Designing a Minibinder Against a Bacterial Transcriptional Regulator

The surface this binder covered ran across the target's helices, along neighbouring strands and out to its C-terminal tail, offering nonpolar patches, arginines and exposed backbone. The target was a transcriptional regulator from the Terrabacteria group: MNPKETVDLQRASQLLKLLGDKTRLTMMKLLSSHECCVCEFVGIFKMSQPAISQHLRKLRDIELVREERRGQWIFYSINSEHEDYLLIKSILDQLPGQDESINDLEKQGLRISCG

The starting design was a 71-residue minibinder that met it with two helices: SALANFRRRLAEIAAHVREFERLVERSLEQGPEAEGAITEEDVEDFAQFLVQRLMLAKRNFRRDLRREAQQ

Predicted structure:
Amino acid sequence: MNPKETVDLQRASQLLKLLGDKTRLTMMKLLSSHECCVCEFVGIFKMSQPAISQHLRKLRDIELVREERRGQWIFYSINSEHEDYLLIKSILDQLPGQDESINDLEKQGLRISCG
Amino acid sequence: SALANFRRRLAEIAAHVREFERLVERSLEQGPEAEGAITEEDVEDFAQFLVQRLMLAKRNFRRDLRREAQQ
């Protein structure tokens, strides 16, 4: 299904309320350029693992992210086929990149990536 | 040293376990309907998280041993 060019106001309000959390907004920006596991988000945000997983469930439940099991790992990625993807992308494209967070994670020995 | 780094990683994992234990205790005191209560899914996710952290600690240990052998 291709993303819609416009989003109805009720749906847009829902999405904006969900993304109005700095942690979830930062997660979405990370996932716009990277795939990440829960372990990596715990390392980046210094939050408890249940708090991280609860944020990710909110994003997964509205299908903004997908999860994929690869062995013992569960990788999260942005859902570019989401009905409202163009709205989400337009927001994320105006946010600062998070590559430094990924680089710091790798220096700590916590980056999973493809390995 | 590779062993010292490994022990540090295990200590970090132990700290995560103690933190989760405190969260479970708080959840039991507040009841299942409280905001932020620990659910069965949270317990399953935490178990998976521990496996993943142990796998990372193992990978880092192997890498550190290889680097020490090359010095």
């Amino acid at each position: 299904m291709n993303p819609k060019e416009t989003v109805d106001l009720q749906r847009a309000s829902q999405l904006l309320k969900l993304l109005g959390d700095k942690t979830r907004l930062t997660m979405m920006k990370l996932l716009s350029s990277h795939e990440c596991c829960v372990c990596e988000f715990v390392g980046i945000f210094k939050m408890s693992q249940p708090a991280i997983s609860q944020h990710l469930r909110k994003l997964r439940d509205i299908e903004l992210v997908r999860e994929e099991r690869r062995g013992q790992w569960i990788f999260y990625s942005i859902n570019s086929e989401h009905e409202d993807y163009l709205l989400i992308k337009s927001i994320l494209d105006q946010l600062p990149g998070q590559d430094e967070s990924i680089n710091d994670l790798e220096k700590q020995g916590l980056r999973i990536s493809c390995g | 040293s590779a062993l010292a780094n490994f022990r540090r990683r295990l200590a970090e994992i132990a700290a995560h376990v103690r933190e989760f234990e405190r969260l479970v205790e708080r959840s039991l005191e507040q009841g299942p309907e409280a905001e932020g209560a620990i659910t069965e899914e949270d317990v399953e996710d935490f178990a998976q998280f521990l496996v993943q952290r142990l796998m990372l600690a193992k990978r880092n240990f192997r890498r550190d041993l290889r680097r020490e052998a090359q010095q």

Every structure and effect here came from comparing computed models, and nothing was measured. All mutations were made in the binder.

1. We began with R9->M/Q48->Y/R59->Q, which left predicted binding about the same. In the first helix, M9 gave up a hydrogen bond to the backbone of target Q108, while in the second, Y48 gained one to target R69. The changes may have offset each other, and the starting design stayed.

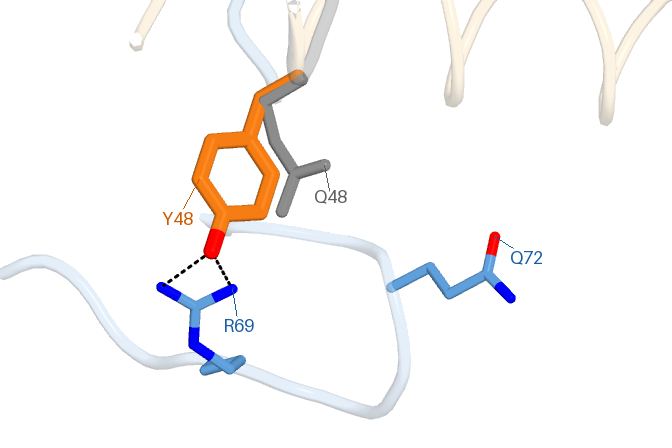
Q48->Y beside target R69 and Q72, with the old side chain gray, the new one orange and target residues blue. Here and below, any dashes link polar atoms that lie close in one sampled model; some don't hold up in repeat predictions, and the text doesn't count them.

2. H16->Y/E41->I/Q52->E improved modelled binding and became the running best. Y16 settled against target V42, and I41 still touched target R57 but lost the glutamate's salt bridges. E52, in the second helix, switched its backbone hydrogen bond from target Q72 to I74, and binder Q48 now bonded to target R69. A carboxylate is a good acceptor for backbone NH groups, but no mutation could be credited alone.

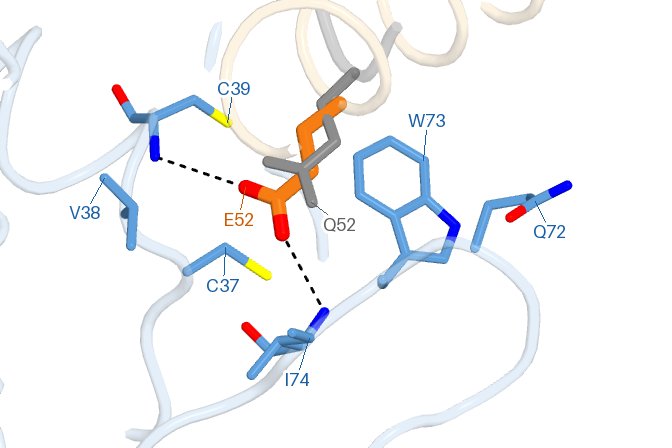
Q52->E among target C39, Q72, W73 and I74.

3. R9->L/F46->L/R59->Q brought a predicted loss in affinity. The smaller L46 only grazed target Q49, and L9 let go of target Q108. In the running best, R59 reached the backbone of target R111 and I112, which the shorter glutamine missed.

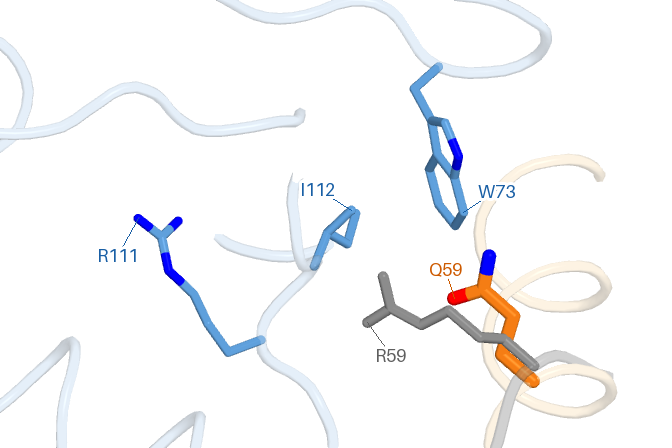
R59->Q near target W73, R111 and I112.

4. R53->V/L56->Y/R59->M was a weaker binder in the model. Y56 added a hydrogen bond to the backbone of target L110, but V53 drew away from target C39, and M59 traded its bonds to the tail for contact with target W73. The losses apparently outweighed the gains.

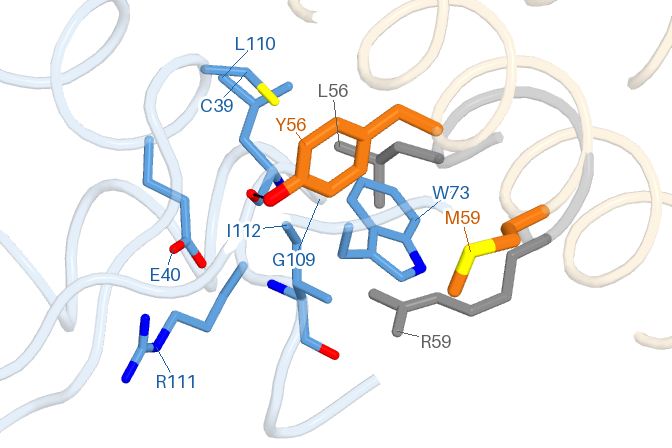
L56->Y and R59->M near target W73 and L110 to I112.

5. With E52->Q/N60->R, predicted binding fell sharply. R60 kept the asparagine's bond to the backbone of target G109. Q52, however, swung back from target I74 to Q72, and binder Q48 lost target R69. That suggested the carboxylate helped organize this patch.

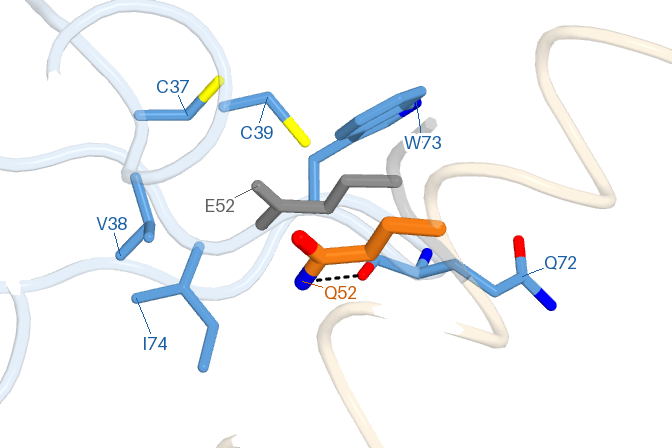
E52->Q among target C39, Q72, W73 and I74.

6. E52->H/R59->A greatly reduced modelled engagement. H52 also bonded to target Q72 instead of I74, and binder Q48 again lost target R69. A59 was too short to hold the target's tail, so either mutation could have contributed.

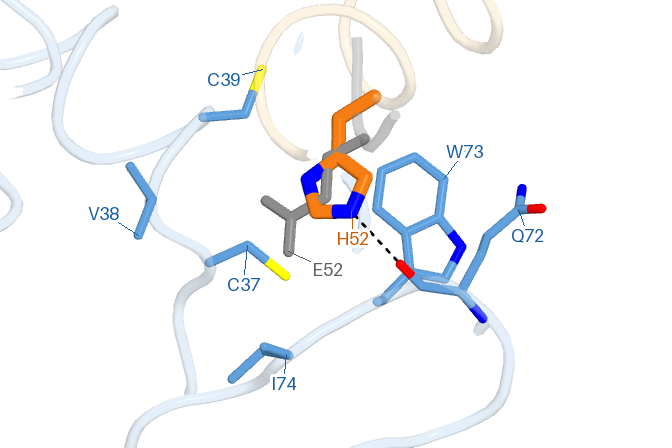
E52->H among target C39, Q72, W73 and I74.

7. E19->L/I41->L/E52->K produced a large loss in predicted affinity. The model could not place this mutant reliably, so its contacts were unknown. Lysine cannot accept hydrogen bonds as glutamate does, which made position 52 a plausible culprit.

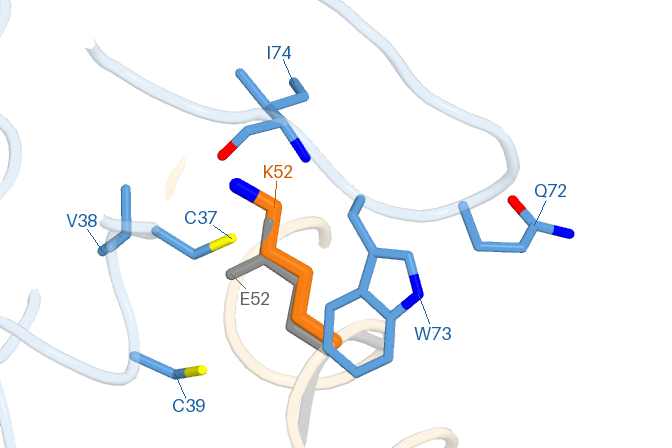
E52->K laid onto the earlier design's pose, near target C39, W73 and I74.

8. F20->Y/F49->Y was predicted to bind far more weakly. Y20 still lay against target P50, and Y49 against target C39, V42 and Q49, although binder Y16 slipped off V42 and binder F46 off Q49. The added hydroxyls may have been costly to bury in this close-fitting cluster.

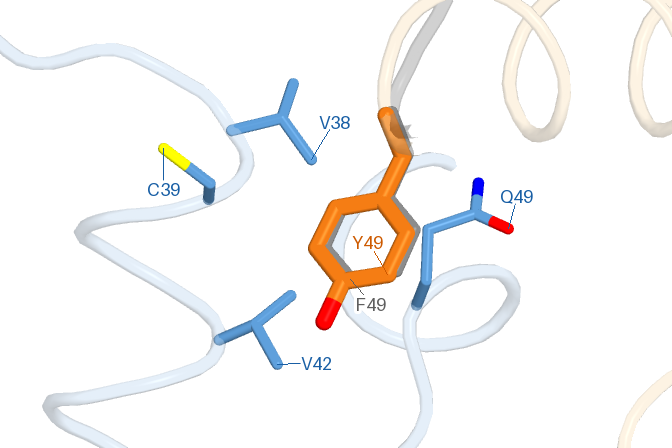
F49->Y among target V38, C39, V42 and Q49.

9. Next came E52->S/R53->H, and computed binding was greatly diminished. Both residues still touched target C39, but S52 lost the hydrogen bond to the backbone of target I74. Serine was probably too short to stand in for glutamate.

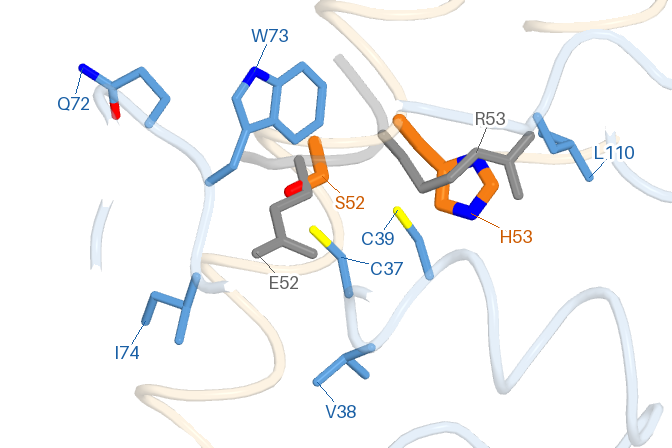
E52->S and R53->H near target C39, W73, I74 and L110.

10. R9->S/F20->M/L23->I left modelled engagement comparable to the running best, which stayed. In the first helix, M20 and I23 both kept their hold on target P50, which evidently accepted other nonpolar shapes. S9 lost the bond to target Q108, apparently at little cost.

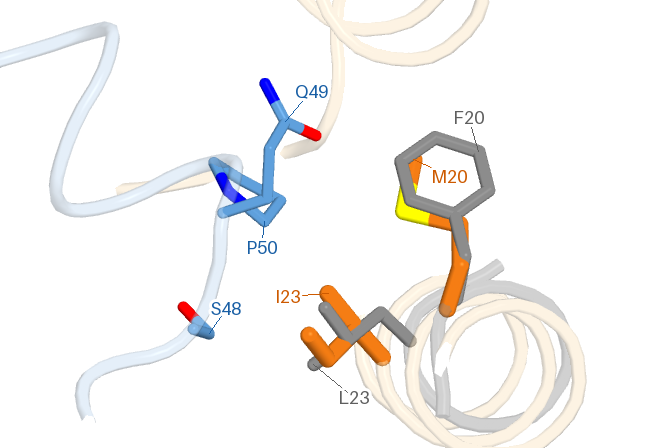
L23->I and F20->M beside target S48, Q49 and P50.

11. R9->I/E19->P/Q48->N gave a steep drop in predicted affinity. No trustworthy pose emerged. Proline may have disrupted the first helix, and asparagine may have fallen short of target R69 and Q72, which Q48 had bridged.

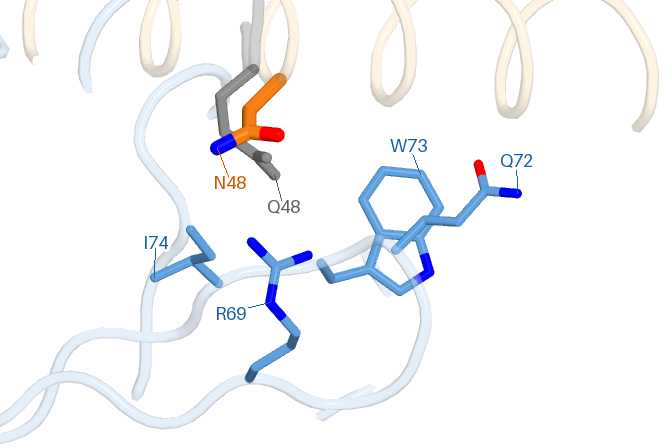
Q48->N near target R69, Q72, W73 and I74.

12. R9->I/F20->L was a much weaker binder in the model. I9 lost target Q108, and L20 lost target P50. Since an earlier mutant had shed the Q108 bond harmlessly, position 20 was the likelier cause, with leucine perhaps lacking the reach of phenylalanine or methionine.

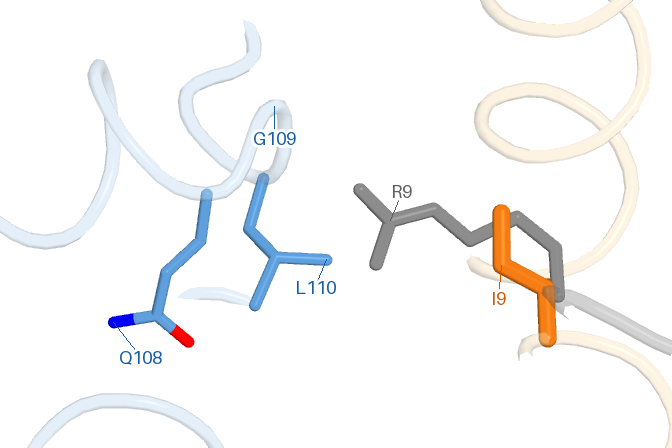
R9->I near target Q108, G109 and L110.

13. With R9->V/F46->Y, predicted binding dropped steeply. V9 released target Q108 and binder L56 left target I112, while Y46 still rested on target Q49. Mutant 10 had tolerated the same losses, so the contacts did not explain this result.

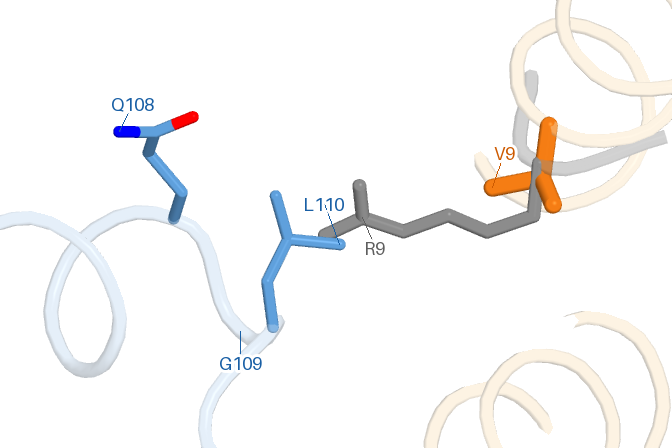
R9->V near target Q108, G109 and L110.

14. R9->E/Y16->F/F46->K greatly reduced computed engagement. E9 lost target Q108, F16 left target V42, and K46 replaced a ring's contact with target Q49 by a hydrogen bond. Binder F20 also came off target P50, suggesting that the aromatic cluster had loosened.

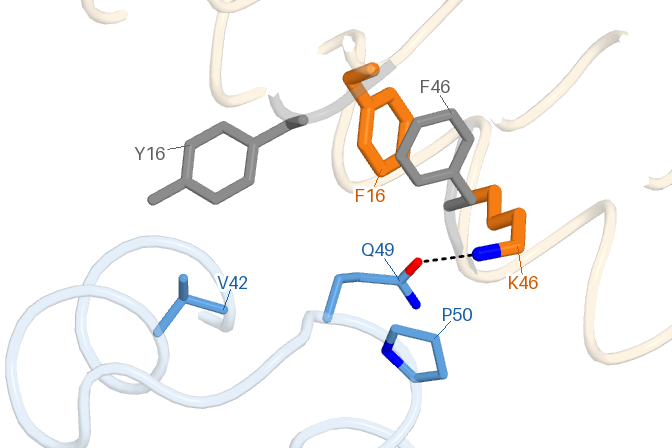
F46->K and Y16->F near target V42, Q49 and P50.

15. L23->N/Q48->R made no real difference to predicted affinity, and the running best stayed. N23 only brushed target P50, and R48 put its positive charge near target R69. New contacts may have compensated, with binder I38 meeting target P50 and binder A37 and D42 bonding to target Q54.

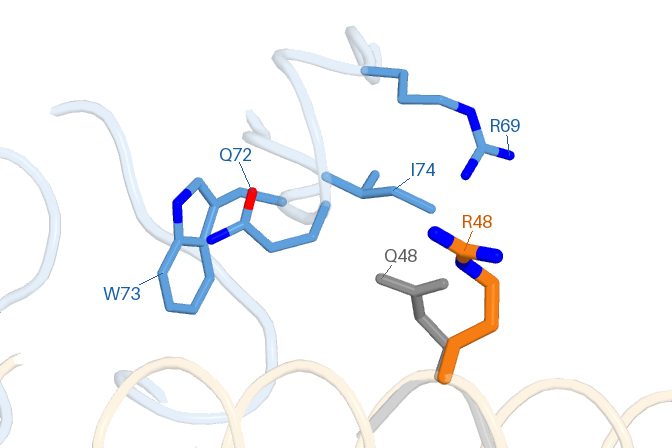
Q48->R near target R69, Q72, W73 and I74.

16. E44->R/R63->D was a stronger binder in the model and became the running best. Neither of these second-helix positions touched the target steadily, before or after. Elsewhere, binder I38 regained target P50 and binder D42 regained its bond to target Q54. Any effect was presumably indirect, perhaps through charge distribution or helix positioning.

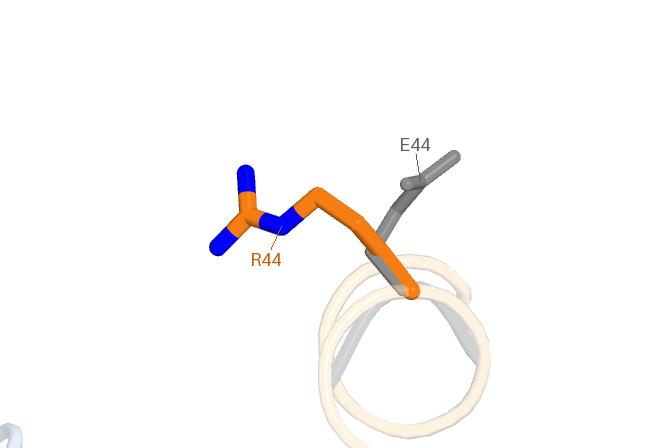
E44->R, with no target residue close enough to be drawn.

17. With A15->P/E52->Q, predicted binding was greatly diminished. E52 had been bonding to the backbone of both target C39 and I74. Q52 did neither, and binder Q48 lost its bonds to target R69 and Q72. P15 lay outside the interface but may also have strained the first helix.

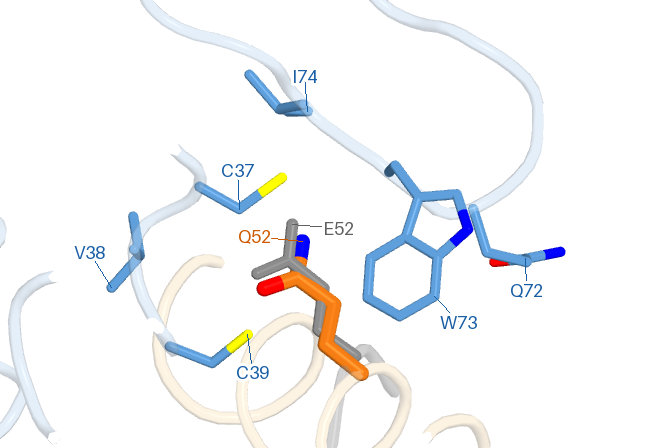
E52->Q among target C39, Q72, W73 and I74.

The overall best was mutant 16, carrying H16->Y/E41->I/E44->R/Q52->E/R63->D. It was predicted to bind far better than the starting design, with a confidently modelled interface: SALANFRRRLAEIAAYVREFERLVERSLEQGPEAEGAITEIDVRDFAQFLVERLMLAKRNFRDDLRREAQQ

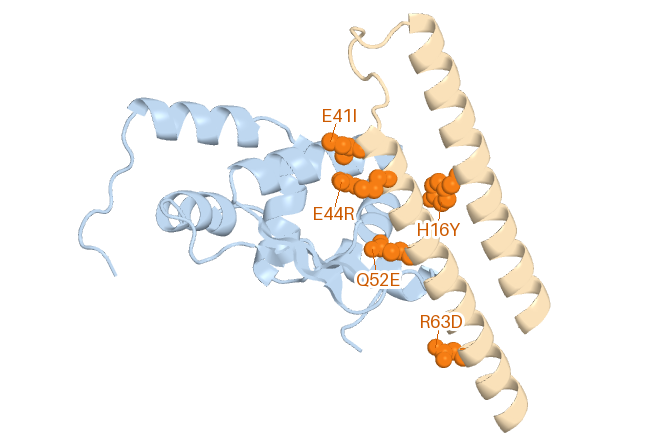
The final complex, with the target pale blue, the binder pale orange and side chains that differ from the start as orange spheres.

So what did this target want? Most consistently, the predictions favored glutamate at binder position 52, accepting hydrogen bonds from the backbone of target C39 and I74. Every mutant that replaced it fared far worse, although each carried another mutation too.

They also favored an aromatic cluster of binder Y16, F20, F46 and F49 over target C39, V42, Q49 and P50, with methionine tolerated at position 20. Around it, the best design set the acidic D42 and D45 against target R57, and Q48 against target R69. Binder L56 supplied nonpolar contact with the target's tail, while R59 and N60 donated hydrogen bonds to its backbone. Positions 9, 23 and 48 accepted some substitutions.

The predictions argued against adding hydroxyls to the cluster's phenylalanines, putting leucine at position 20 or 46, shortening R59 and placing proline in the first helix. Each of those warnings rested on mutations made in combination.